Side-chain changes in an antibody Fv against the ribosomal processing cysteine protease Prp

The target was Prp from Spirochaetota, or possibly one domain of it: MIRLSLRLRADGCLRGFSASGHAGTGPRGRDPLCAAVTVLLRTTARLLAAQPDLEVSGEAPAEGEMRLLLEPPPEKRKDWVRGVTATLVAGLADLDREFPGRLKLEVGEEGNGT

The starting antibody Fv was: VH: EVQLVESGGGLVQPKGSLKLSCAASGFTDIYTKLNWVRQAPGKGLEWVARIILDGPKYVTYYADSVKDRFTISRDDSQSMLYLQMNNLKTEDTAMYYCVRGYIGYWGQGTSVTVSS VL: DIQMTQSPASLSASVGETVTITCRASGNLYDMVAWFQQKQGKSPQLLVYNTNKLKDGVPSRFSGSGSGTQYSLKINSLQPEDFGSYYCQHVEDNILTFGGGTKLEIK

Predicted complex (target, then binder):
Amino acid sequence: MIRLSLRLRADGCLRGFSASGHAGTGPRGRDPLCAAVTVLLRTTARLLAAQPDLEVSGEAPAEGEMRLLLEPPPEKRKDWVRGVTATLVAGLADLDREFPGRLKLEVGEEGNGT
Amino acid sequence: EVQLVESGGGLVQPKGSLKLSCAASGFTDIYTKLNWVRQAPGKGLEWVARIILDGPKYVTYYADSVKDRFTISRDDSQSMLYLQMNNLKTEDTAMYYCVRGYIGYWGQGTSVTVSS
Amino acid sequence: DIQMTQSPASLSASVGETVTITCRASGNLYDMVAWFQQKQGKSPQLLVYNTNKLKDGVPSRFSGSGSGTQYSLKINSLQPEDFGSYYCQHVEDNILTFGGGTKLEIK
Repeated sequence: MIRLSLRLRADGCLRGFSASGHAGTGPRGRDPLCAAVTVLLRTTARLLAAQPDLEVSGEAPAEGEMRLLLEPPPEKRKDWVRGVTATLVAGLADLDREFPGRLKLEVGEEGNGT
Repeated sequence: EVQLVESGGGLVQPKGSLKLSCAASGFTDIYTKLNWVRQAPGKGLEWVARIILDGPKYVTYYADSVKDRFTISRDDSQSMLYLQMNNLKTEDTAMYYCVRGYIGYWGQGTSVTVSS
Repeated sequence: DIQMTQSPASLSASVGETVTITCRASGNLYDMVAWFQQKQGKSPQLLVYNTNKLKDGVPSRFSGSGSGTQYSLKINSLQPEDFGSYYCQHVEDNILTFGGGTKLEIK
């Protein structure tokens, strides 16, 4: 089972994510869900890290484990970050539907909690 | 969480070379941007160089004052950041700081003196 | 390249006073301004980023503001530990630019 926890800020921008279990359960390169999750997470991290005005940190302490943190983006970058965030969430939600019971996806919003 | 420790500073002659190192304790973090920033004695802060991950590879950026003389690089297997300084000039005399992120964490600095 | 002019270059003030440091740019900074404090003999430390976001652990007596080409750092009710040098900073196209600095001294 792949476990994903995404945290969104109140404005819809990604705050970060934690992921585990995406190393697969079979021979390397024969788990399409794990490959798809890996590409989505890695591409998102690389895309954010390439932005000169965004502060990103992250780690992969073991195979099939990844964490990412994004500091609040500048106001002019928030629409772009929301687009990246929405794409990531939509892609993971599609995988969750395509592979029932294989993905535990939790999306939490930092908000006013009121 | 992450400590940054610079080393490799010292006294060097004009036109000489020096290689600075910055040790970063912690995980293999390829996503955080890394910089060198310097401060001449009694002067303000001056950005020197930056290295970032752009797609599958690292890309480097330099201040005009050091372009073609300085080279920033990193070694992820050793968690090290480097600054190779060639053709040194007296105006390169400064405290050199390793900086993680553009708003991030600063090391304690290593002193470079370029004097004949 | 964006040039940044920081004023005043030095400032004397008493504990308990409120001071404002200004950073002016040759072009629009789009609110991507950070402020750093450097105490004598120490490395700079971040206070404010993205114009008005306080770094965690920074006292609320610090505040940032501005837009366009002019940005300010305000320090309410100065404390003895606030004396030192302050720098504004901007990043554009992976080029970092610092203001010239403001030395804040006790009167």

The site on Prp ran from a helix carrying A45, R46, A49 and A50, through a loop from Q51 to E55, into a strand from V56 to E59. It also took in M66, L68 and the stretch from P72 to K76. Residues are numbered sequentially along each chain, without an antibody numbering scheme. All structures and effects on binding described here were computed, and none was measured.

In the starting model, heavy-chain CDR-H1 lay across the helix and strand, with its T32 hydrogen bonded to the backbone of target V56 and its K33 to the backbone of target A49, Q51 and L54. Heavy-chain R50 bonded to the backbone of target P52, and the light chain covered target P52, D53 and the region around P74. Each mutant was made from and compared with the best design so far, the baseline, which at first was this Fv.

The first mutant was heavy-chain I103→R, in CDR-H3, where the isoleucine rested against target E55. Predicted binding was about the same, and the baseline stayed. The arginine found no lasting partner, so simply placing a positive charge near the glutamate seemed to offer little.

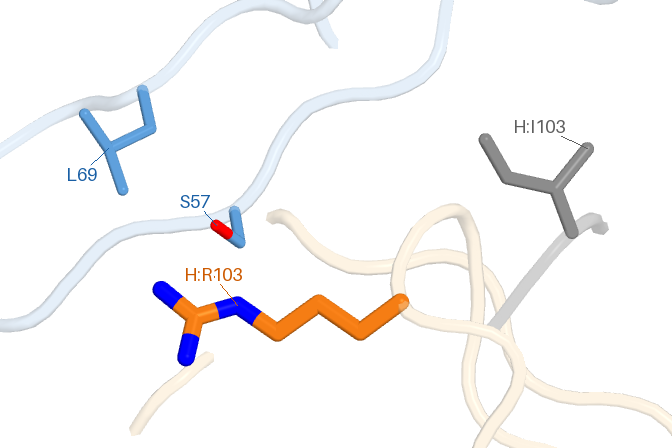
Heavy-chain I103→R near target S57 and L69, with the old binder laid onto the new pose, the old side chain gray, the new one orange and target residues blue. Dashes in these pictures mark polar contacts in a single prediction; some don't hold up in repeat predictions, and the text doesn't count them.

Next came heavy-chain D54→L / light-chain N50→Q. The aspartate, in CDR-H2, had touched target A50, while the asparagine, in CDR-L2, had bonded to the backbone of target P72 and leaned on P74. The pair was predicted to impair binding and was dropped. Leucine only grazed A50, glutamine kept the P72 bond without the P74 contact, and heavy-chain T32 lost its bond to target V56. The fit had apparently loosened, though either change could have been responsible.

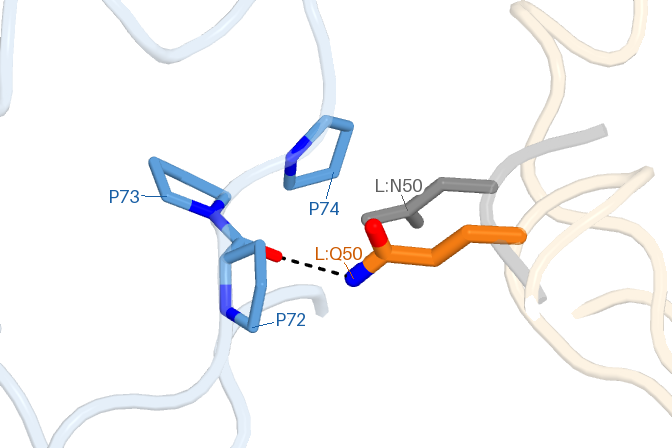
Light-chain N50→Q beside target P72, P73 and P74.

Light-chain Y30→W enlarged a CDR-L1 ring that lay against target K76. This was predicted to impair binding severely, and the tyrosine stayed. The mutant could not be placed reliably on the target, leaving no new contacts to interpret. The indole may have been too bulky for that spot.

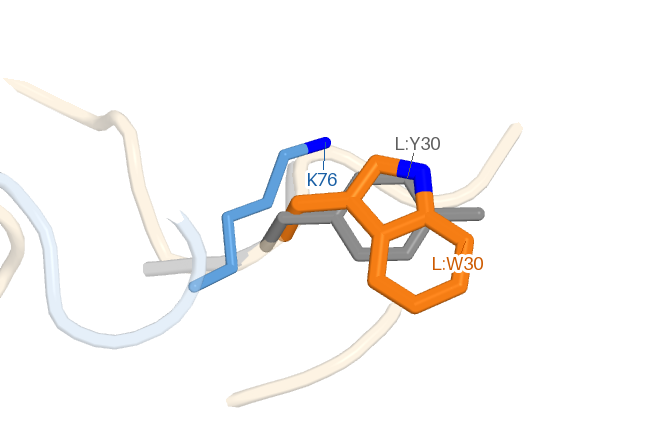
Light-chain Y30→W beside target K76.

In heavy-chain D29→S / G55→Y, the CDR-H1 aspartate had touched target S57 and bonded to the backbone of G58, and the CDR-H2 glycine had just brushed target R46. Predicted binding was greatly impaired, so neither change was kept. No dependable binding arrangement emerged. Serine might have been too short for the backbone bond, or tyrosine too large for the glycine's place.

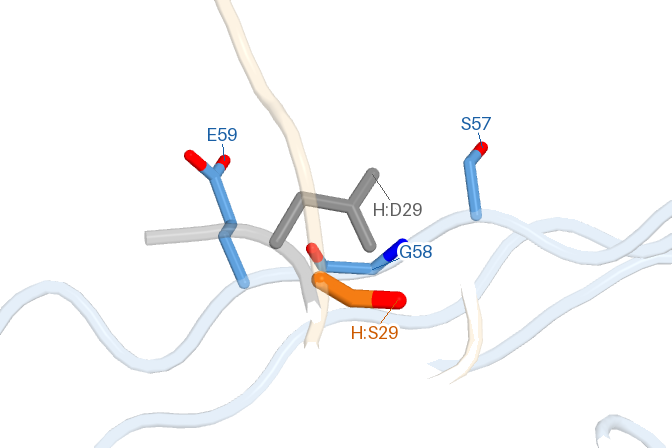
Heavy-chain D29→S, laid onto the earlier design's pose, with target S57, G58 and E59.

Heavy-chain I52→L moved a branch point in a CDR-H2 side chain that sat against target A50. The change was predicted to impair binding and was set aside. Leucine still sat against A50, so the contacts did not explain the loss.

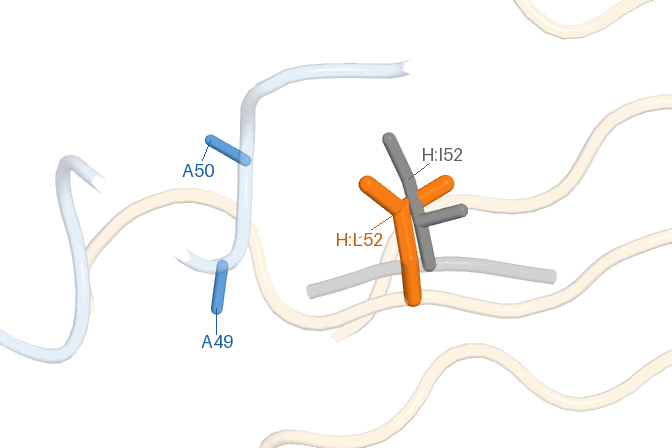
Heavy-chain I52→L with target A49 and A50.

Heavy-chain T28→L altered a CDR-H1 residue in only glancing contact with target G58 and E59. A large impairment of binding was predicted, and threonine was retained. The position of the Fv became uncertain. With so little direct contact to lose, the cause may have lain in the shape of the loop.

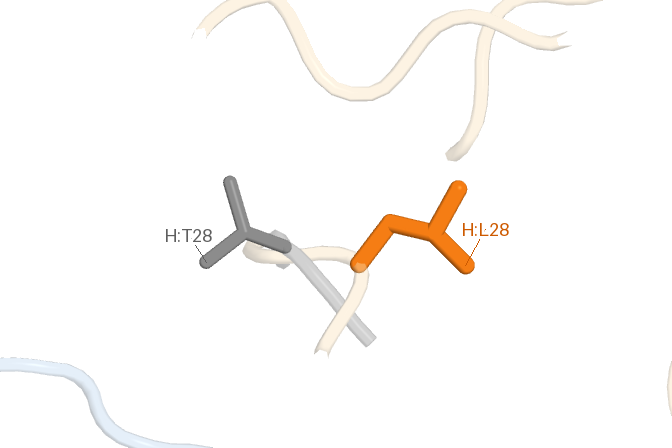
Heavy-chain T28→L, with no target residue near enough to be drawn.

Heavy-chain D29→N / light-chain N50→L replaced the aspartate that met target S57 and G58 and the asparagine that met target P72 and P74. Together they were predicted to impair binding sharply, and both were discarded. The modelled complex was unreliable. A leucine side chain cannot hydrogen bond to the P72 backbone, and asparagine may have been a poorer partner than aspartate for that of G58, but the effects could not be separated.

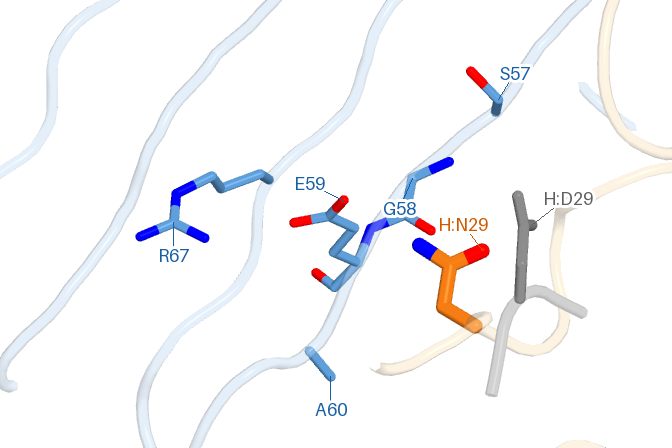
Heavy-chain D29→N with target S57, G58, E59, A60 and R67.

Heavy-chain Y31→R / G101→K added positive charge to CDR-H1 and CDR-H3. The tyrosine had nestled among target A45, A49, G58 and M66, whereas the glycine had hardly reached target E55. The prediction was for badly impaired binding, and the baseline held. There was no trustworthy pose to inspect. Arginine probably suited the largely nonpolar patch less well than a ring, although the lysine could also have disturbed CDR-H3.

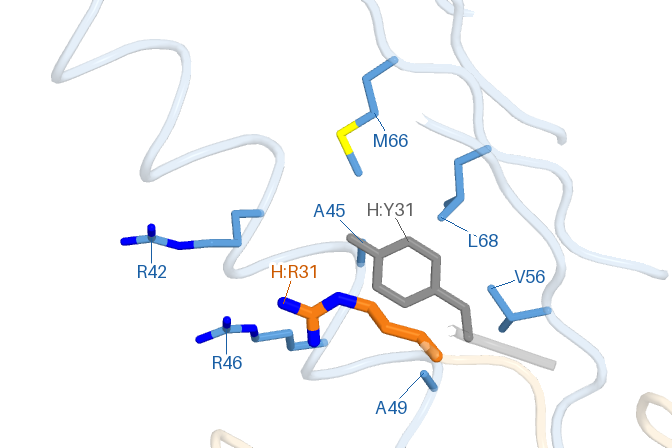
Heavy-chain Y31→R, laid onto the earlier design's pose, among target residues including A45, A49, M66 and L68.

Heavy-chain Y31→K / light-chain N94→L changed the same tyrosine along with a CDR-L3 asparagine that touched target P52. This mutant was also predicted to impair binding greatly and was not kept. It settled into no clear orientation. Burying a lysine's charge against alanine and methionine would plausibly be costly, but the light-chain change may have contributed.

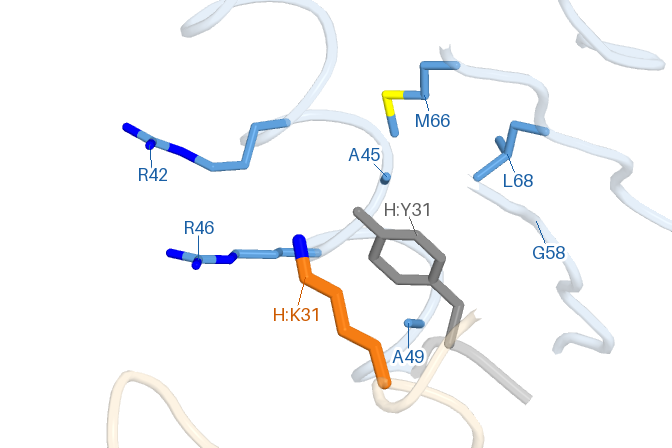
Heavy-chain Y31→K, laid onto the earlier design's pose, among target residues including A45, A49, G58 and M66.

Heavy-chain F27→Y added a hydroxyl to the CDR-H1 ring resting on target E59. Small as it was, the change was predicted to impair binding severely, so phenylalanine remained. The complex was too uncertain to show why. Perhaps the hydroxyl had no room or no partner where the ring sat.

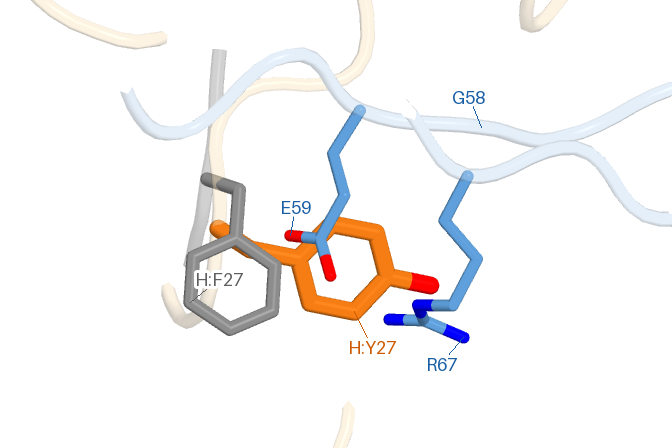
Heavy-chain F27→Y with target G58, E59 and R67.

Heavy-chain Y31→E / light-chain Y49→F put an acid in place of the ring on the target's A45, A49 and M66 patch, and took the hydroxyl from a framework tyrosine touching target P72. Binding was predicted to be heavily impaired, and the pair was dropped. Again no credible pose resulted. Mutants with either charge at heavy-chain position 31 had now fared poorly, suggesting a need for an uncharged ring, though each had carried a second change.

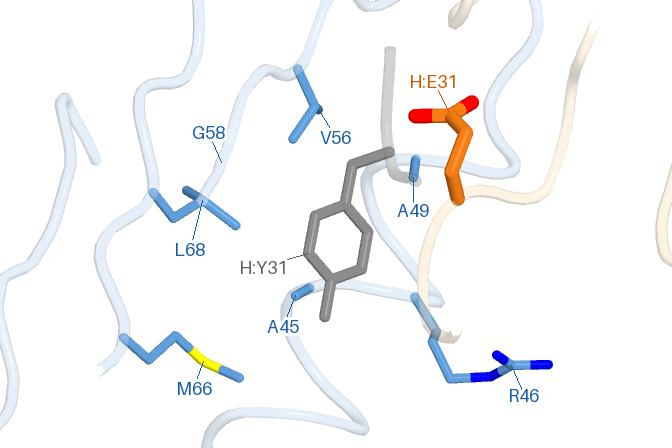
Heavy-chain Y31→E among target residues including A45, A49, V56 and M66.

Heavy-chain G55→R gave a long side chain to the CDR-H2 position that skimmed target R46. It was predicted to impair binding by a wide margin, and glycine stayed. The new arginine lay against R46, bringing like charges together. Since the mutant with tyrosine here had also suffered, the loop may have needed glycine's small size or backbone freedom as well.

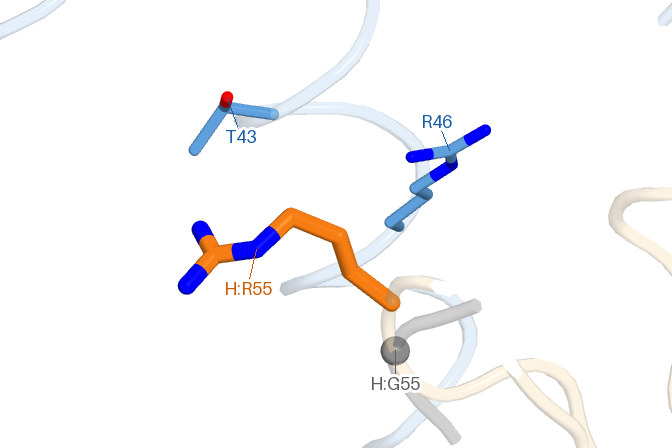
Heavy-chain G55→R with target T43 and R46.

Heavy-chain I52→K exchanged the isoleucine on target A50 for a flexible, positively charged residue. This was predicted to improve binding, and the mutant became the baseline. Lysine preserved the contact with A50 and added a hydrogen bond to its backbone. Carbonyls at the end of a helix often lack partners, and the amine probably supplied one, as neither isoleucine nor leucine could.

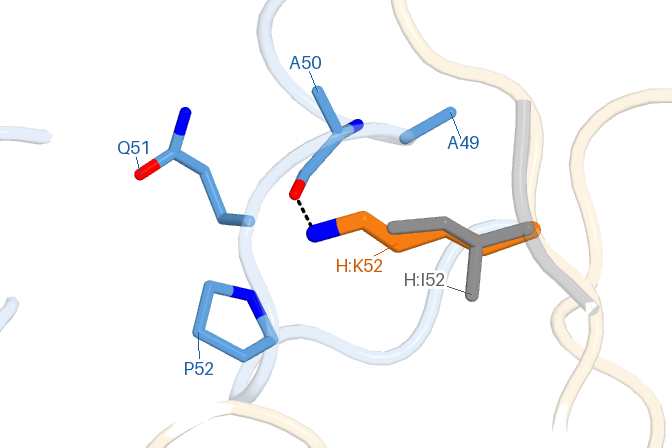
Heavy-chain I52→K with target A49, A50, Q51 and P52.

On that baseline, heavy-chain L53→F / I103→Y introduced aromatic rings. The leucine had lightly touched target R46, A49 and A50, and the isoleucine had lain on target E55. The combination was predicted to impair binding greatly and was not carried forward. Phenylalanine met R46, while tyrosine touched target E55 and E71 and bonded to the backbone of P72. However, neighbouring heavy-chain Y102 lost its packing and hydrogen bond with target D53. One or both rings may have gained contacts at the expense of the surrounding fit.

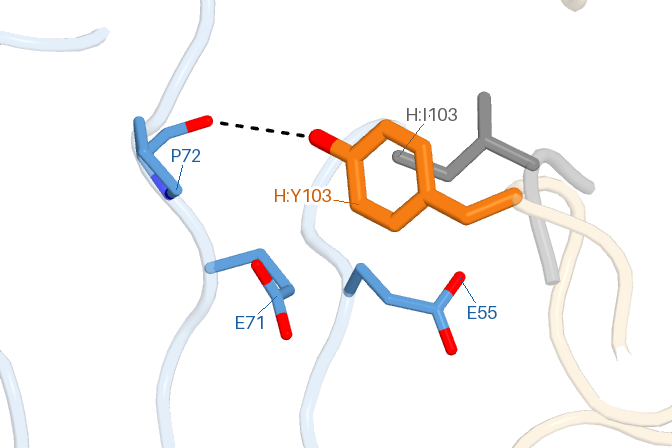
Heavy-chain I103→Y with target E55, E71 and P72.

Heavy-chain K52→P replaced the lysine that touched target A50 and bonded to its backbone. Predicted binding was severely impaired, so the lysine stayed. The Fv could no longer be positioned with confidence. Proline has no donor for that bond, and its rigid ring could also have distorted CDR-H2.

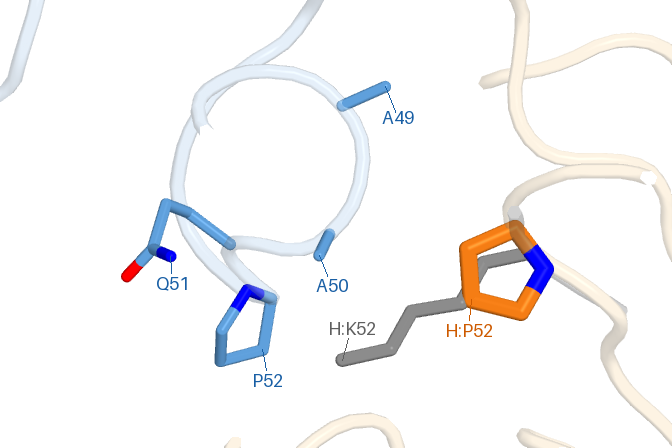
Heavy-chain K52→P with target A49, A50, Q51 and P52.

Heavy-chain Y102→N / light-chain M32→D changed residues around target D53. In the baseline, the CDR-H3 tyrosine lay against target D53 and E55, bonded to the D53 backbone and used its own backbone to bond to E55. The CDR-L1 methionine touched target D53, P74 and K76. The pair was predicted to improve binding, and both changes joined heavy-chain K52 in the baseline. Asparagine kept the E55 interactions and bonded to the backbone of target P52 instead of D53. Aspartate kept the P74 contact but sat close to the like charge of D53. The smaller amide may have fitted the target loop better, but neither change was tested alone, and the contacts did not fully explain the gain.

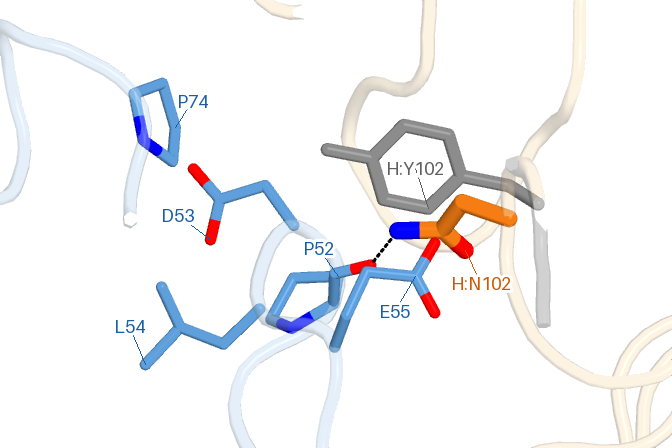
Heavy-chain Y102→N with target P52, D53, L54, E55 and P74.

Heavy-chain P56→D / I103→R involved a CDR-H2 proline at the fringe of target R46 and the isoleucine on target E55, whose backbone now also bonded to that glutamate. No appreciable change in binding was predicted, and the baseline stood. Aspartate remained only marginally in touch with R46. Arginine kept the isoleucine's interactions and added a salt bridge to E55, whose benefit may have been offset by the cost of taking both charges out of water.

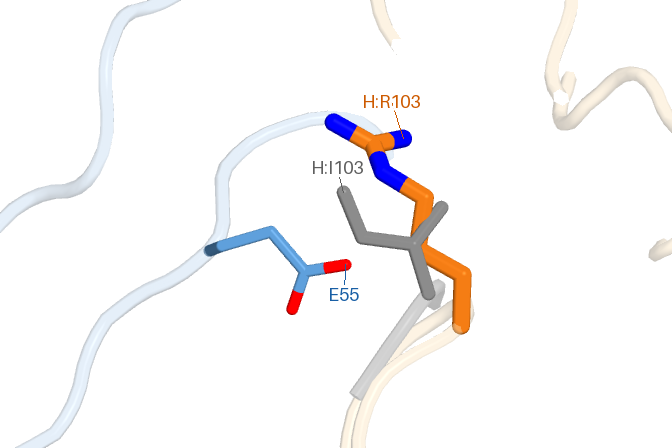
Heavy-chain I103→R with target E55.

Heavy-chain P56→D was then made alone, replacing the proline that grazed target R46. It left predicted binding essentially unchanged and was not adopted. The aspartate likewise only grazed R46, apparently without forming a useful ion pair. This suggested that the preceding mutant had combined two roughly neutral changes.

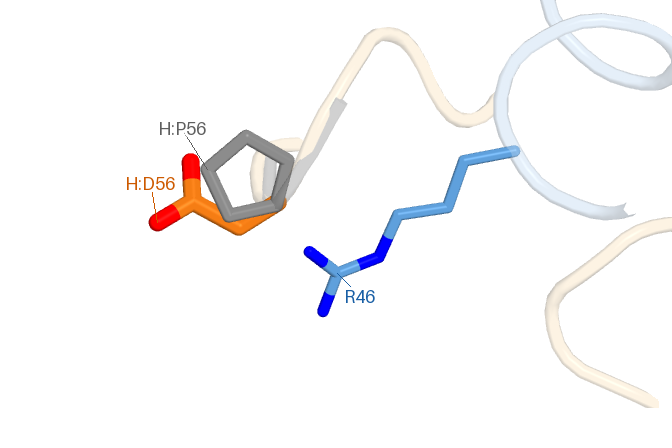
Heavy-chain P56→D with target R46.

The best design overall carried heavy-chain I52→K / heavy-chain Y102→N / light-chain M32→D and was predicted to bind far better than the starting Fv, with a confidently modelled interface. Its sequence was: VH: EVQLVESGGGLVQPKGSLKLSCAASGFTDIYTKLNWVRQAPGKGLEWVARIKLDGPKYVTYYADSVKDRFTISRDDSQSMLYLQMNNLKTEDTAMYYCVRGNIGYWGQGTSVTVSS VL: DIQMTQSPASLSASVGETVTITCRASGNLYDDVAWFQQKQGKSPQLLVYNTNKLKDGVPSRFSGSGSGTQYSLKINSLQPEDFGSYYCQHVEDNILTFGGGTKLEIK

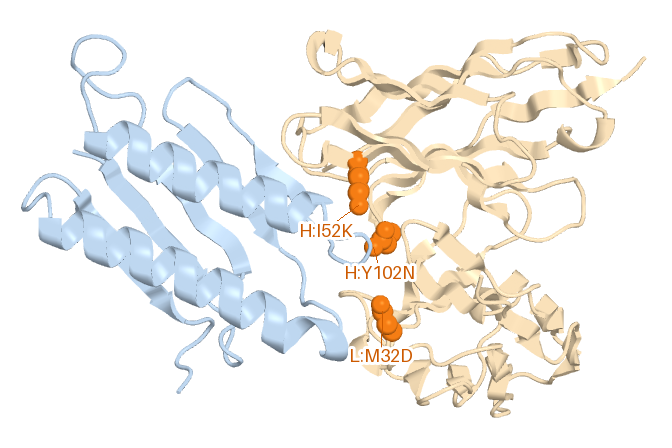
The whole final complex, with the target pale blue, the binder pale orange and the side chains that differ from the start as orange spheres.

Taken together, the predictions favored a binder that offered hydrogen bond donors to the target backbone where the helix gave way to the loop, from A49 to L54. Heavy-chain K33, R50, K52 and N102 did this, with the lysine at position 52 the only gain traced to a single change. Heavy-chain T32 and light-chain N50 extended the backbone recognition to target V56 and to target P72 and P73, respectively, while the CDR-H3 backbone held target E55. Around these bonds the favored design kept aromatic packing, with heavy-chain Y31 on target A45, A49, M66 and L68, light-chain Y30 on target K76 and light-chain Y49 on target P72. Aspartate at light-chain position 32 was favored in company with heavy-chain N102.

The predictions argued for leaving heavy-chain F27, T28 and G55 and light-chain Y30 alone, however slight their contacts looked, and for avoiding leucine or proline at heavy-chain position 52. On the weaker evidence of paired changes, they also disfavored a charge at heavy-chain position 31, replacement of heavy-chain D29 or light-chain N50, and rings at heavy-chain positions 53 and 103 together. Opposite charges placed near target R46 and E55 brought no predicted benefit, so the better prospect on this surface was a polar side chain of the right length to reach the target's backbone.